# Reshaping a Nanobody Interface on a Helix-Turn-Helix Regulator

The target is a helix-turn-helix transcriptional regulator of the XRE family from Termititenax aidoneus, possibly one domain of the full protein. Regulators of this kind typically bind DNA.

Target sequence: MSKEFTSADLKLLLSEKLSLLRQNSGETIEAAADSLDMAVSEYFRFLKGHRLPHLLTLLRINQKYGVNMDWWFSSLNELPGNPTVLKQHSFERQILCELKKVPPDLQKALLNMLKAFNKNLPTKWV

The binder is a nanobody of 114 residues, numbered here sequentially along the chain rather than by an antibody scheme.

Starting binder sequence: QVQLVESGGGLVQAEGSLRLSCLVSGDFFLLSTLGWYRQAPGKQREFVARIEGLWSIDYADSVRGRFTISKDNSKKTLYLQMGSLQPEDTAVYYCRLEGRGSYWGQGTQVTVSS

Here is the predicted structure of the unmutated complex.
């Protein structure tokens, strides 16, 4: 069963993600809106899925809560009926988690090593 | 805080069809895992089908190909389309939402006569 993603689905997704951030932080609606320099009524419309936030609004929320754009849309990364894609993303996520444990200087060195390795791979493997 | 209300159960003859609905009130309909379970008399409750997000669907082997789970995000309603019903499908069917908490509906009786 294939289903097109709609504007209503997007509004619901973003509203639920926003609600998750507020509930995890323990903030009231008023406190969360104020900290985002946003009218309470505007914040409420985003929470209820009545309006799509502009990209700038999402960036402000990202900065406050320490999330990125990928976090908002991560539940859309799956493809219908293709579990192999899910396994591949899991490995990439694990690599990223281990990389974050490494100091920035060493991260740069690891990146340069990956680039060198990739130059020696046959093109068809990418 | 989350409430689940099933409907659509009833009596149907073998090889017949039924569509179950589950109306969800409360938060996190899209982000939660939604599913159907069933319990026949004298048996333990067993998994039937589940859907997470828009695309991740799983079925018990006993219903694969006969049952279809779906949801309508705008109506906050979960569905189970049951086809090719057999007497072994007779059970109370329960809707479940699992996310920040785990919630069950009261159940709807499905009876399949031979």
């Amino acid at each position: 069963m294939s289903k097109e993603f709609t504007s209503a689905d997007l509004k619901l997704l973003l509203s639920e993600k926003l609600s998750l951030l507020r509930q995890n932080s323990g903030e009231t609606i008023e406190a969360a809106a104020d900290s985002l320099d946003m009218a309470v009524s505007e914040y409420f419309r985003f929470l209820k899925g009545h309006r799509l936030p502009h990209l700038l609004t999402l960036l402000r929320i990202n900065q406050k809560y320490g999330v990125n754009m990928d976090w908002w849309f991560s539940s859309l990364n799956e493809l219908p009926g293709n579990p192999t894609v899910l396994k591949q993303h899991s490995f990439e996520r694990q690599i990223l988690c281990e990389l974050k444990k490494v100091p920035p200087d060493l991260q740069k060195a690891l990146l340069n090593m990956l680039k060198a390795f990739n130059k020696n791979l046959p093109t068809k493997w990418v | 805080q989350v409430q689940l209300v099933e409907s659509g159960g009833g009596l149907v003859q073998a090889e017949g069809s039924l569509r179950l609905s589950c109306l969800v009130s409360g938060d996190f309909f899209l982000l939660s895992t939604l599913g159907w379970y069933r319990q026949a008399p004298g048996k333990q409750r067993e998994f039937v089908a589940r859907i997470e997000g828009l695309w991740s669907i799983d079925y018990a082997d006993s219903v694969r190909g006969r049952f279809t789970i779906s949801k309508d995000n705008s109506k906050k309603t979960l569905y189970l389309q049951m086809g090719s019903l057999q007497p072994e499908d007779t059970a109370v069917y329960y809707c479940r939402l699992e996310g920040r908490g785990s919630y069950w509906g009261q159940g709807t009786q499905v009876t399949v006569s031979s």

The site combined a helical surface of the target, including Asp9, Leu12, Leu13, Glu16, Leu20 and Gln23, with nearby loop residues such as Phe5. It therefore offered both greasy and acidic features. In the starting model, the binder's first loop (CDR1) lay along the helices: Phe28 sat against Glu16, Ser19, Leu20 and Gln23, while Leu30 covered Leu12 and Leu13. The backbones of binder residues 29, 30 and 31 hydrogen-bonded to target Glu16. In CDR2, Leu54 met target Phe5, and Trp55 rested on Glu78 and Pro80. Framework Asn73 hydrogen-bonded to Asp9, and Arg100 in CDR3 reached Leu20 and Asn24.

All structures and outcomes below were computed, not measured; each variant was modelled with the target and judged at the predicted interface. "The reference" means the running best design, with which each trial was compared.

Trial 1. Leu30Val/Gly53Arg/Arg100Leu, in CDR1, CDR2 and CDR3, was predicted to improve binding plainly, and became the reference. Val30 kept the contacts of Leu30 with target Leu12 and Leu13 and its backbone hydrogen bond to Glu16. Gly53 had made no steady contact, whereas the side chain of Arg53 hydrogen-bonded to the backbone of target Phe73 and Ser74. Leu100 gave up Arg100's contacts with Leu20 and Asn24 and settled on Asn82. The long, polar Arg53 probably helped, but the pose shifted and the three edits were not separated.

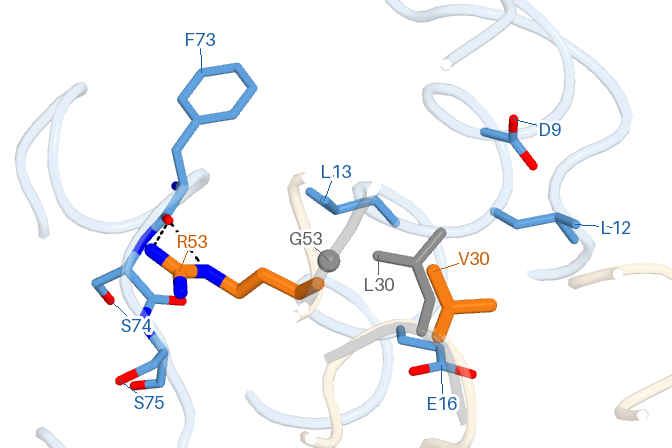
Leu30Val/Gly53Arg in the binder, old side chains gray and new ones orange, with target residues Asp9, Leu12, Leu13, Glu16, Phe73, Ser74 and Ser75 in blue. The close-ups each come from a single predicted structure, whose polar contacts are dashed; the text goes by what most predictions agree on, which may be fewer bonds.

Trial 2. The Ser32Gly/Thr33Asn variant, modelled in complex with the target, was seemingly a much weaker binder, so the reference stood. Both edits lay in CDR1. Residue 32 grazed target Leu76 before and after, and residue 33 had no steady contact either way. The one recorded loss was elsewhere, between binder Phe28 and target Gln23. Contacts alone do not account for so large a fall; added flexibility from glycine is one possible reason.

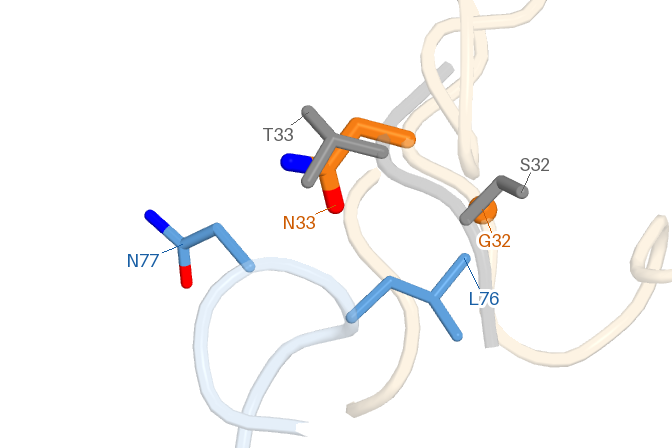
Ser32Gly/Thr33Asn in the binder, near target residues Leu76 and Asn77.

Trial 3. For the Val30Leu/Arg53Gly/Leu54Ile variant, predicted affinity relative to the reference fell sharply, and the edits were dropped. The first two restored starting residues; the third reshaped a CDR2 side chain that had covered target Phe5. In the reference, Val30 lay against Leu12, Leu13 and Glu16, and Arg53 hydrogen-bonded to the backbone of Phe73 and Ser74. No trustworthy new contacts could be read from the model. Glycine has no side chain with which to replace arginine's hydrogen bonds, a likely contribution, though the edits were tested together.

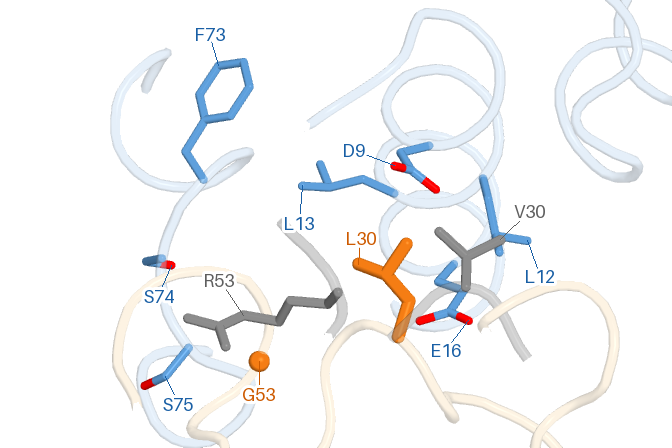
Val30Leu/Arg53Gly in the binder, with target residues Asp9, Leu12, Leu13, Glu16, Phe73, Ser74 and Ser75.

Trial 4. Ser32Glu/Leu100Phe in the binder, when compared with the reference, produced much looser predicted binding, and the reference was retained. Ser32 in CDR1 had only grazed target Leu76, while Leu100 in CDR3 had rested on Asn82. The variant's placement was too uncertain to show what replaced these contacts. A charged glutamate near a greasy leucine is a plausible problem, but the larger Phe100 may have mattered as much.

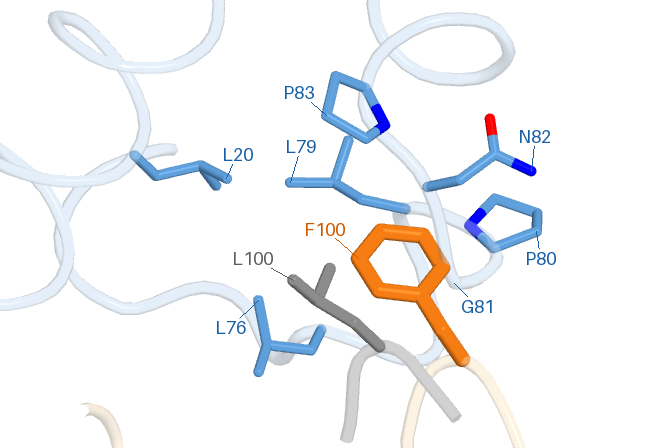
Leu100Phe in the binder, laid onto the earlier design's pose, near target residues Leu20, Leu76, Leu79, Pro80, Gly81, Asn82 and Pro83.

Trial 5. Leu54Gln/Leu100Lys appeared, by prediction, to compromise binding plainly, and was not carried forward. In CDR2, Gln54 lost Leu54's contact with target Phe5 and found no steady partner. In CDR3, Lys100 left Asn82 for Leu20 and Leu76. The pose shifted, and binder Leu31 lost its contact with target Leu13. A polar glutamine is probably a poorer match than leucine for an aromatic ring, although the part played by Lys100 remains unresolved.

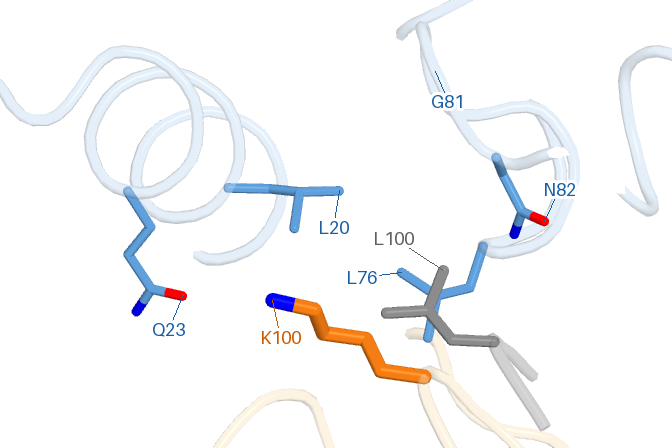
Leu100Lys in the binder, near target residues Leu20, Gln23, Leu76, Gly81 and Asn82.

Trial 6. The Phe29Leu variant, modelled in complex with the target, was seemingly a far weaker binder, and the reference stayed in place. This single edit sat in CDR1. The recorded contact of Phe29 was a hydrogen bond from its backbone to target Glu16, not a contact of its aromatic ring. The new model did not place the interface reliably. Since leucine also has a backbone, the contacts do not explain the loss; the missing aromatic ring may have disturbed the loop indirectly.

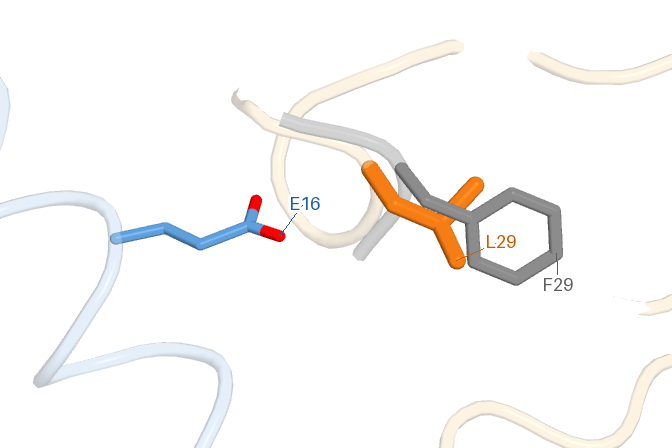
Phe29Leu in the binder, laid onto the earlier design's pose, with target residue Glu16.

Trial 7. For the Leu54Ile variant, predicted affinity relative to the reference fell plainly, and Leu54 was kept. The edit, in CDR2, changed only the shape of a greasy side chain. Ile54 still met target Phe5 and added Leu13, yet the pose shifted and binder Val30 lost its contact with Leu12. The likely lesson is that greasiness alone was not enough: isoleucine's different branching may have suited this pocket less well.

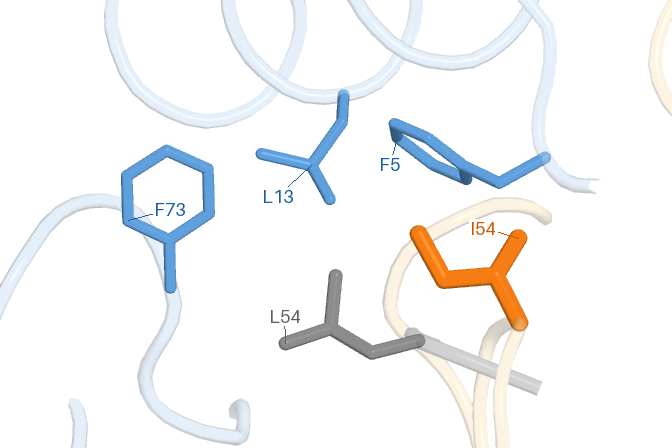
Leu54Ile in the binder, near target residues Phe5, Leu13 and Phe73.

Trial 8. Thr33His in the binder, when compared with the reference, produced much looser predicted binding, so Thr33 remained. This CDR1 residue had made no steady contact with the target. Its histidine replacement only grazed Ser75, far too little to explain the size of the fall. Histidine is bulkier than threonine, and that extra size may have been hard to accommodate, but the contacts do not settle the matter.

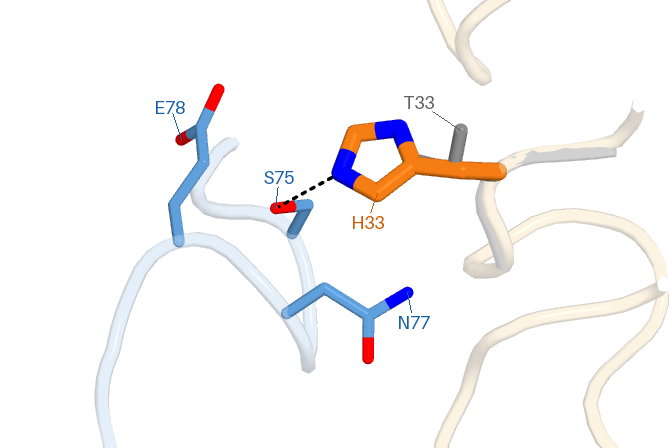
Thr33His in the binder, near target residues Ser75, Asn77 and Glu78.

Trial 9. Phe28Asp/Gly99Leu/Leu100Tyr, one edit in CDR1 and two in CDR3, appeared by prediction to compromise binding severely, and the reference was unchanged. Phe28 had covered Glu16, Leu20 and Gln23 on the target; Gly99 had lightly touched Leu76 and Asn77; Leu100 had rested on Asn82. No dependable arrangement emerged for the replacements. Asp28 would bring negative charge towards target Glu16, a probable liability, but the three effects cannot be separated.

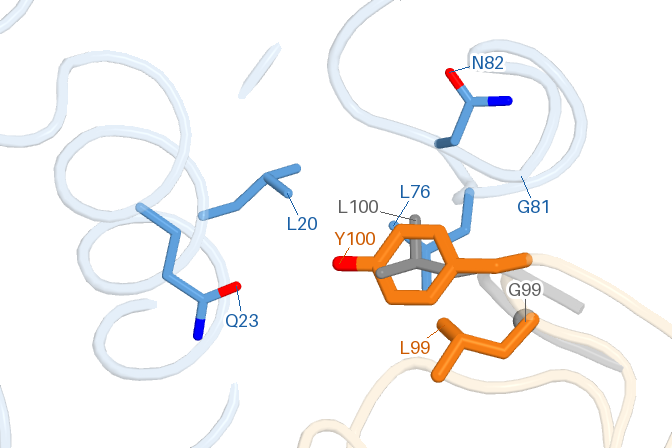
Gly99Leu/Leu100Tyr in the binder, laid onto the earlier design's pose, near target residues Leu20, Gln23, Leu76, Gly81 and Asn82.

Trial 10. The Leu100Pro variant, modelled in complex with the target, was seemingly a much weaker binder, and Leu100 was retained. In the reference, this CDR3 leucine rested on target Asn82. With proline, the predicted placement became unreliable, so no replacement contact can be claimed. Proline restricts the backbone, which may have kept the loop from adopting a suitable shape. Because this was a single edit, the loss belongs to it alone.

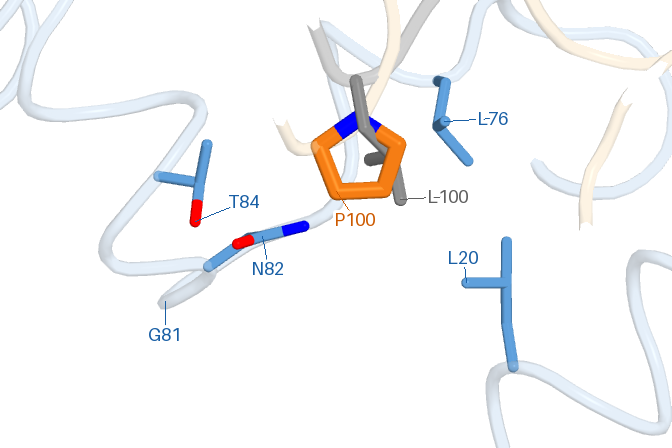
Leu100Pro in the binder, near target residues Leu20, Leu76, Gly81, Asn82 and Thr84.

Trial 11. For the Phe29Arg/Val30Tyr/Arg53Glu variant, predicted affinity relative to the reference fell sharply, and none of the edits was kept. The CDR1 pair replaced residues whose backbones hydrogen-bonded to target Glu16; Val30 also covered Leu12 and Leu13. In CDR2, Arg53 had hydrogen-bonded to the backbone of Phe73 and Ser74. The variant's interface could not be modelled with confidence. Tyr30 is much larger than valine and may have crowded the helix, though any of the three edits could have contributed.

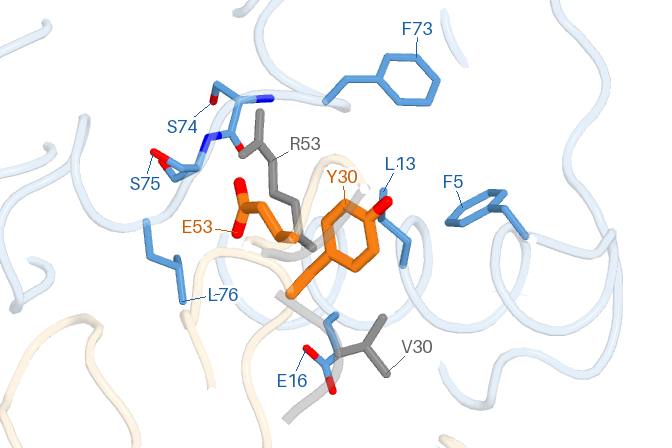
Val30Tyr/Arg53Glu in the binder, laid onto the earlier design's pose, with target residues Phe5, Leu13, Glu16, Phe73, Ser74, Ser75 and Leu76.

Trial 12. Thr33Asn/Arg53Gln/Leu100Ser in the binder, when compared with the reference, produced plainly looser predicted binding, and the reference stood. In CDR1, Asn33 only grazed target Asn77. In CDR2, Gln53 preserved the side-chain hydrogen bonds to the backbone of Phe73 and Ser74, but kept only Ser75 of Arg53's two packing partners. In CDR3, Ser100 exchanged contact with Asn82 for light touches on Leu76 and Gly81. Serine's smaller side chain probably offered less contact, but the loss cannot be assigned to one edit.

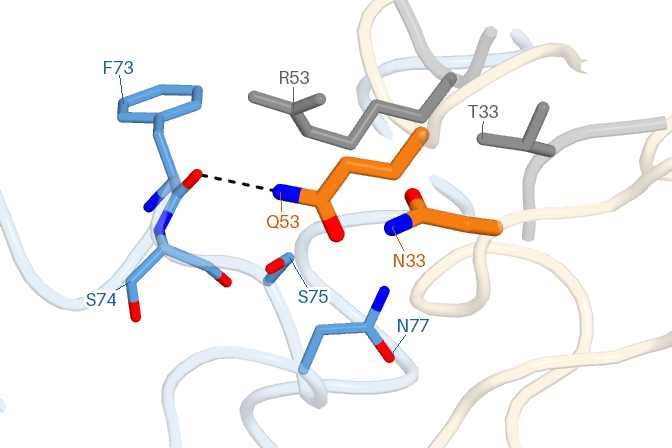
Thr33Asn/Arg53Gln in the binder, near target residues Phe73, Ser74, Ser75 and Asn77.

Trial 13. Phe28Trp, in CDR1, appeared by prediction to be neutral for binding, and Phe28 stayed in the reference. Trp28 kept contact with target Glu16 and Leu20, exchanging Gln23 for Ser19. Elsewhere, the side chain of binder Trp55 gained a hydrogen bond to the backbone of target Lys3. The likely reason for the even result is that both residues offer a broad aromatic surface.

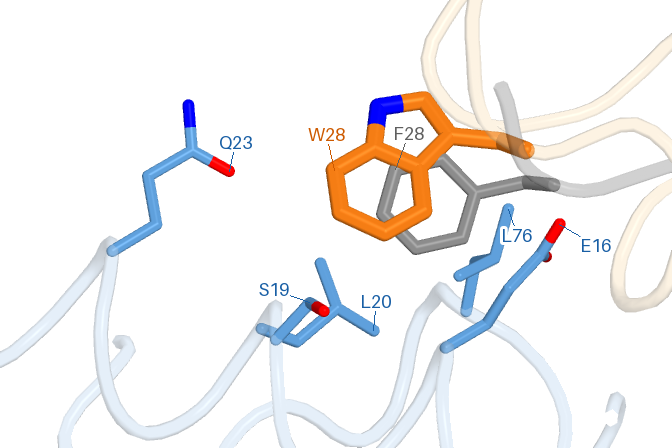
Phe28Trp in the binder, near target residues Glu16, Ser19, Leu20, Gln23 and Leu76.

Trial 14. The Val30Lys/Arg53Val variant, modelled in complex with the target, was seemingly a far weaker binder, and both reference residues were kept. Val30 had covered Leu12, Leu13 and Glu16 from CDR1, while Arg53 in CDR2 had hydrogen-bonded to the backbone of Phe73 and Ser74. The model gave no reliable view of the new interface. Valine's side chain cannot form hydrogen bonds, so Arg53Val probably cost something; the share due to Lys30 is unknown.

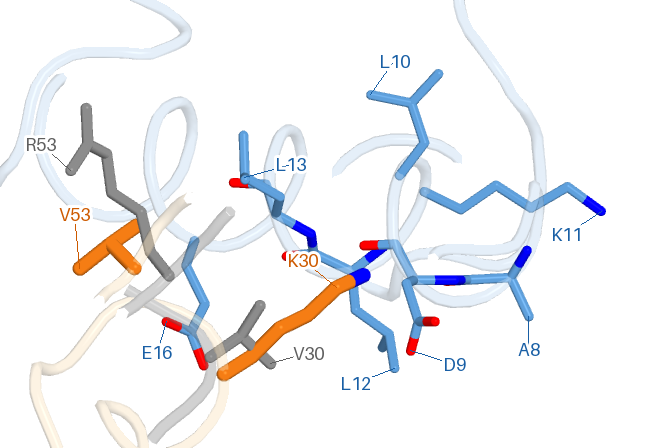
Val30Lys/Arg53Val in the binder, laid onto the earlier design's pose, near target residues Ala8, Asp9, Leu10, Lys11, Leu12, Leu13 and Glu16.

Trial 15. For the Leu31Ser variant, predicted affinity relative to the reference rose plainly, and Ser31 was carried forward. This CDR1 leucine had touched target Leu13, Glu16, Lys17 and Leu76. Serine kept only Leu76 among those packing contacts, but retained the backbone hydrogen bond to Glu16 and added another hydrogen bond to that residue. Binder Phe28 lost contact with Gln23. The small, polar serine probably suited acidic Glu16 better than leucine did.

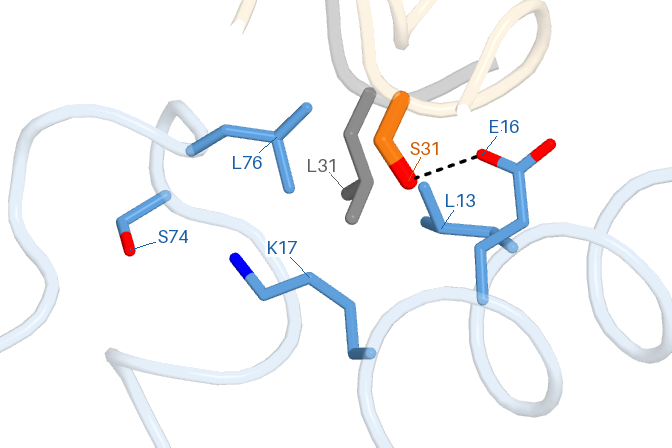
Leu31Ser in the binder, near target residues Leu13, Glu16, Lys17, Ser74 and Leu76.

Trial 16. Trp55Arg/Ile57Glu in the binder, when compared with the reference, produced plainly tighter predicted binding, and became the new reference. In CDR2, Trp55 had rested on target Lys3, Glu4, Phe5 and Asp9. Arg55 touched fewer residues, keeping Phe5, but formed a salt bridge with Asp9. Ile57 had no steady contact, and Glu57 only grazed Lys3. The pairing of opposite charges at Asp9 is the likeliest source of the gain, though Glu57 was not tested separately.

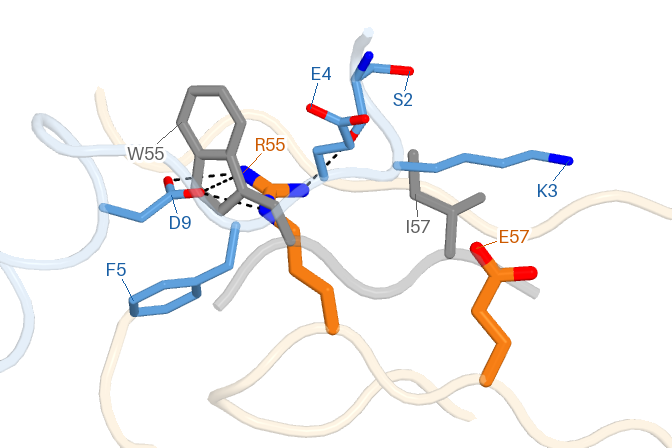
Trp55Arg/Ile57Glu in the binder, near target residues Ser2, Lys3, Glu4, Phe5 and Asp9.

The overall best design was the one from trial 16. It combined Leu30Val, Leu31Ser, Gly53Arg, Trp55Arg, Ile57Glu and Arg100Leu, and was predicted to bind far better than the start, with moderate confidence in its interface.

Final binder sequence: QVQLVESGGGLVQAEGSLRLSCLVSGDFFVSSTLGWYRQAPGKQREFVARIERLRSEDYADSVRGRFTISKDNSKKTLYLQMGSLQPEDTAVYYCRLEGLGSYWGQGTQVTVSS

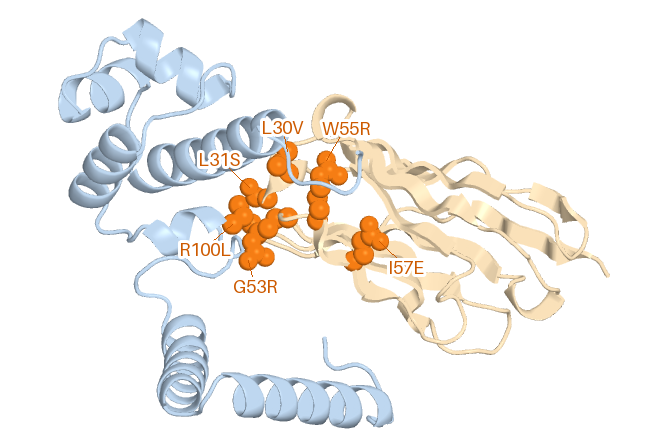
The whole final complex, target pale blue and binder pale orange, with side chains that differ from the start shown as orange spheres.

What this target wants from a binder, as far as the predictions go, is a greasy core bordered by well-placed polar groups. At position 28 they favor a broad aromatic side chain, phenylalanine or tryptophan, against Glu16 and Leu20. They favor keeping Phe29, even though its ring has no recorded contact. Val30 suits Leu12 and Leu13; leucine, tyrosine and lysine there all came in losing combinations, so their individual costs are uncertain. At position 31, small, polar serine is favored beside Glu16.

In CDR2, the predictions favor Arg53 for the Phe73 and Ser74 backbone, Leu54 for Phe5, and Arg55 for Asp9. Leu54 tolerated neither a change of shape nor, in a paired trial, a change to polar glutamine. Framework Asn73, never edited, still hydrogen-bonded to Asp9 in the final model. In CDR3, Leu100 is favored, finally resting on Leu20 and Leu76. Proline there is best avoided; aromatic, lysine and serine replacements also lost, but only alongside other edits.

Thr33 deserves caution despite its lack of steady contacts, since histidine alone was costly. Changes at Ser32 and Gly99 also accompanied losses, without being isolated. The broader lesson is to match charge and shape locally, and not to judge a residue solely by how many neighbors it touches.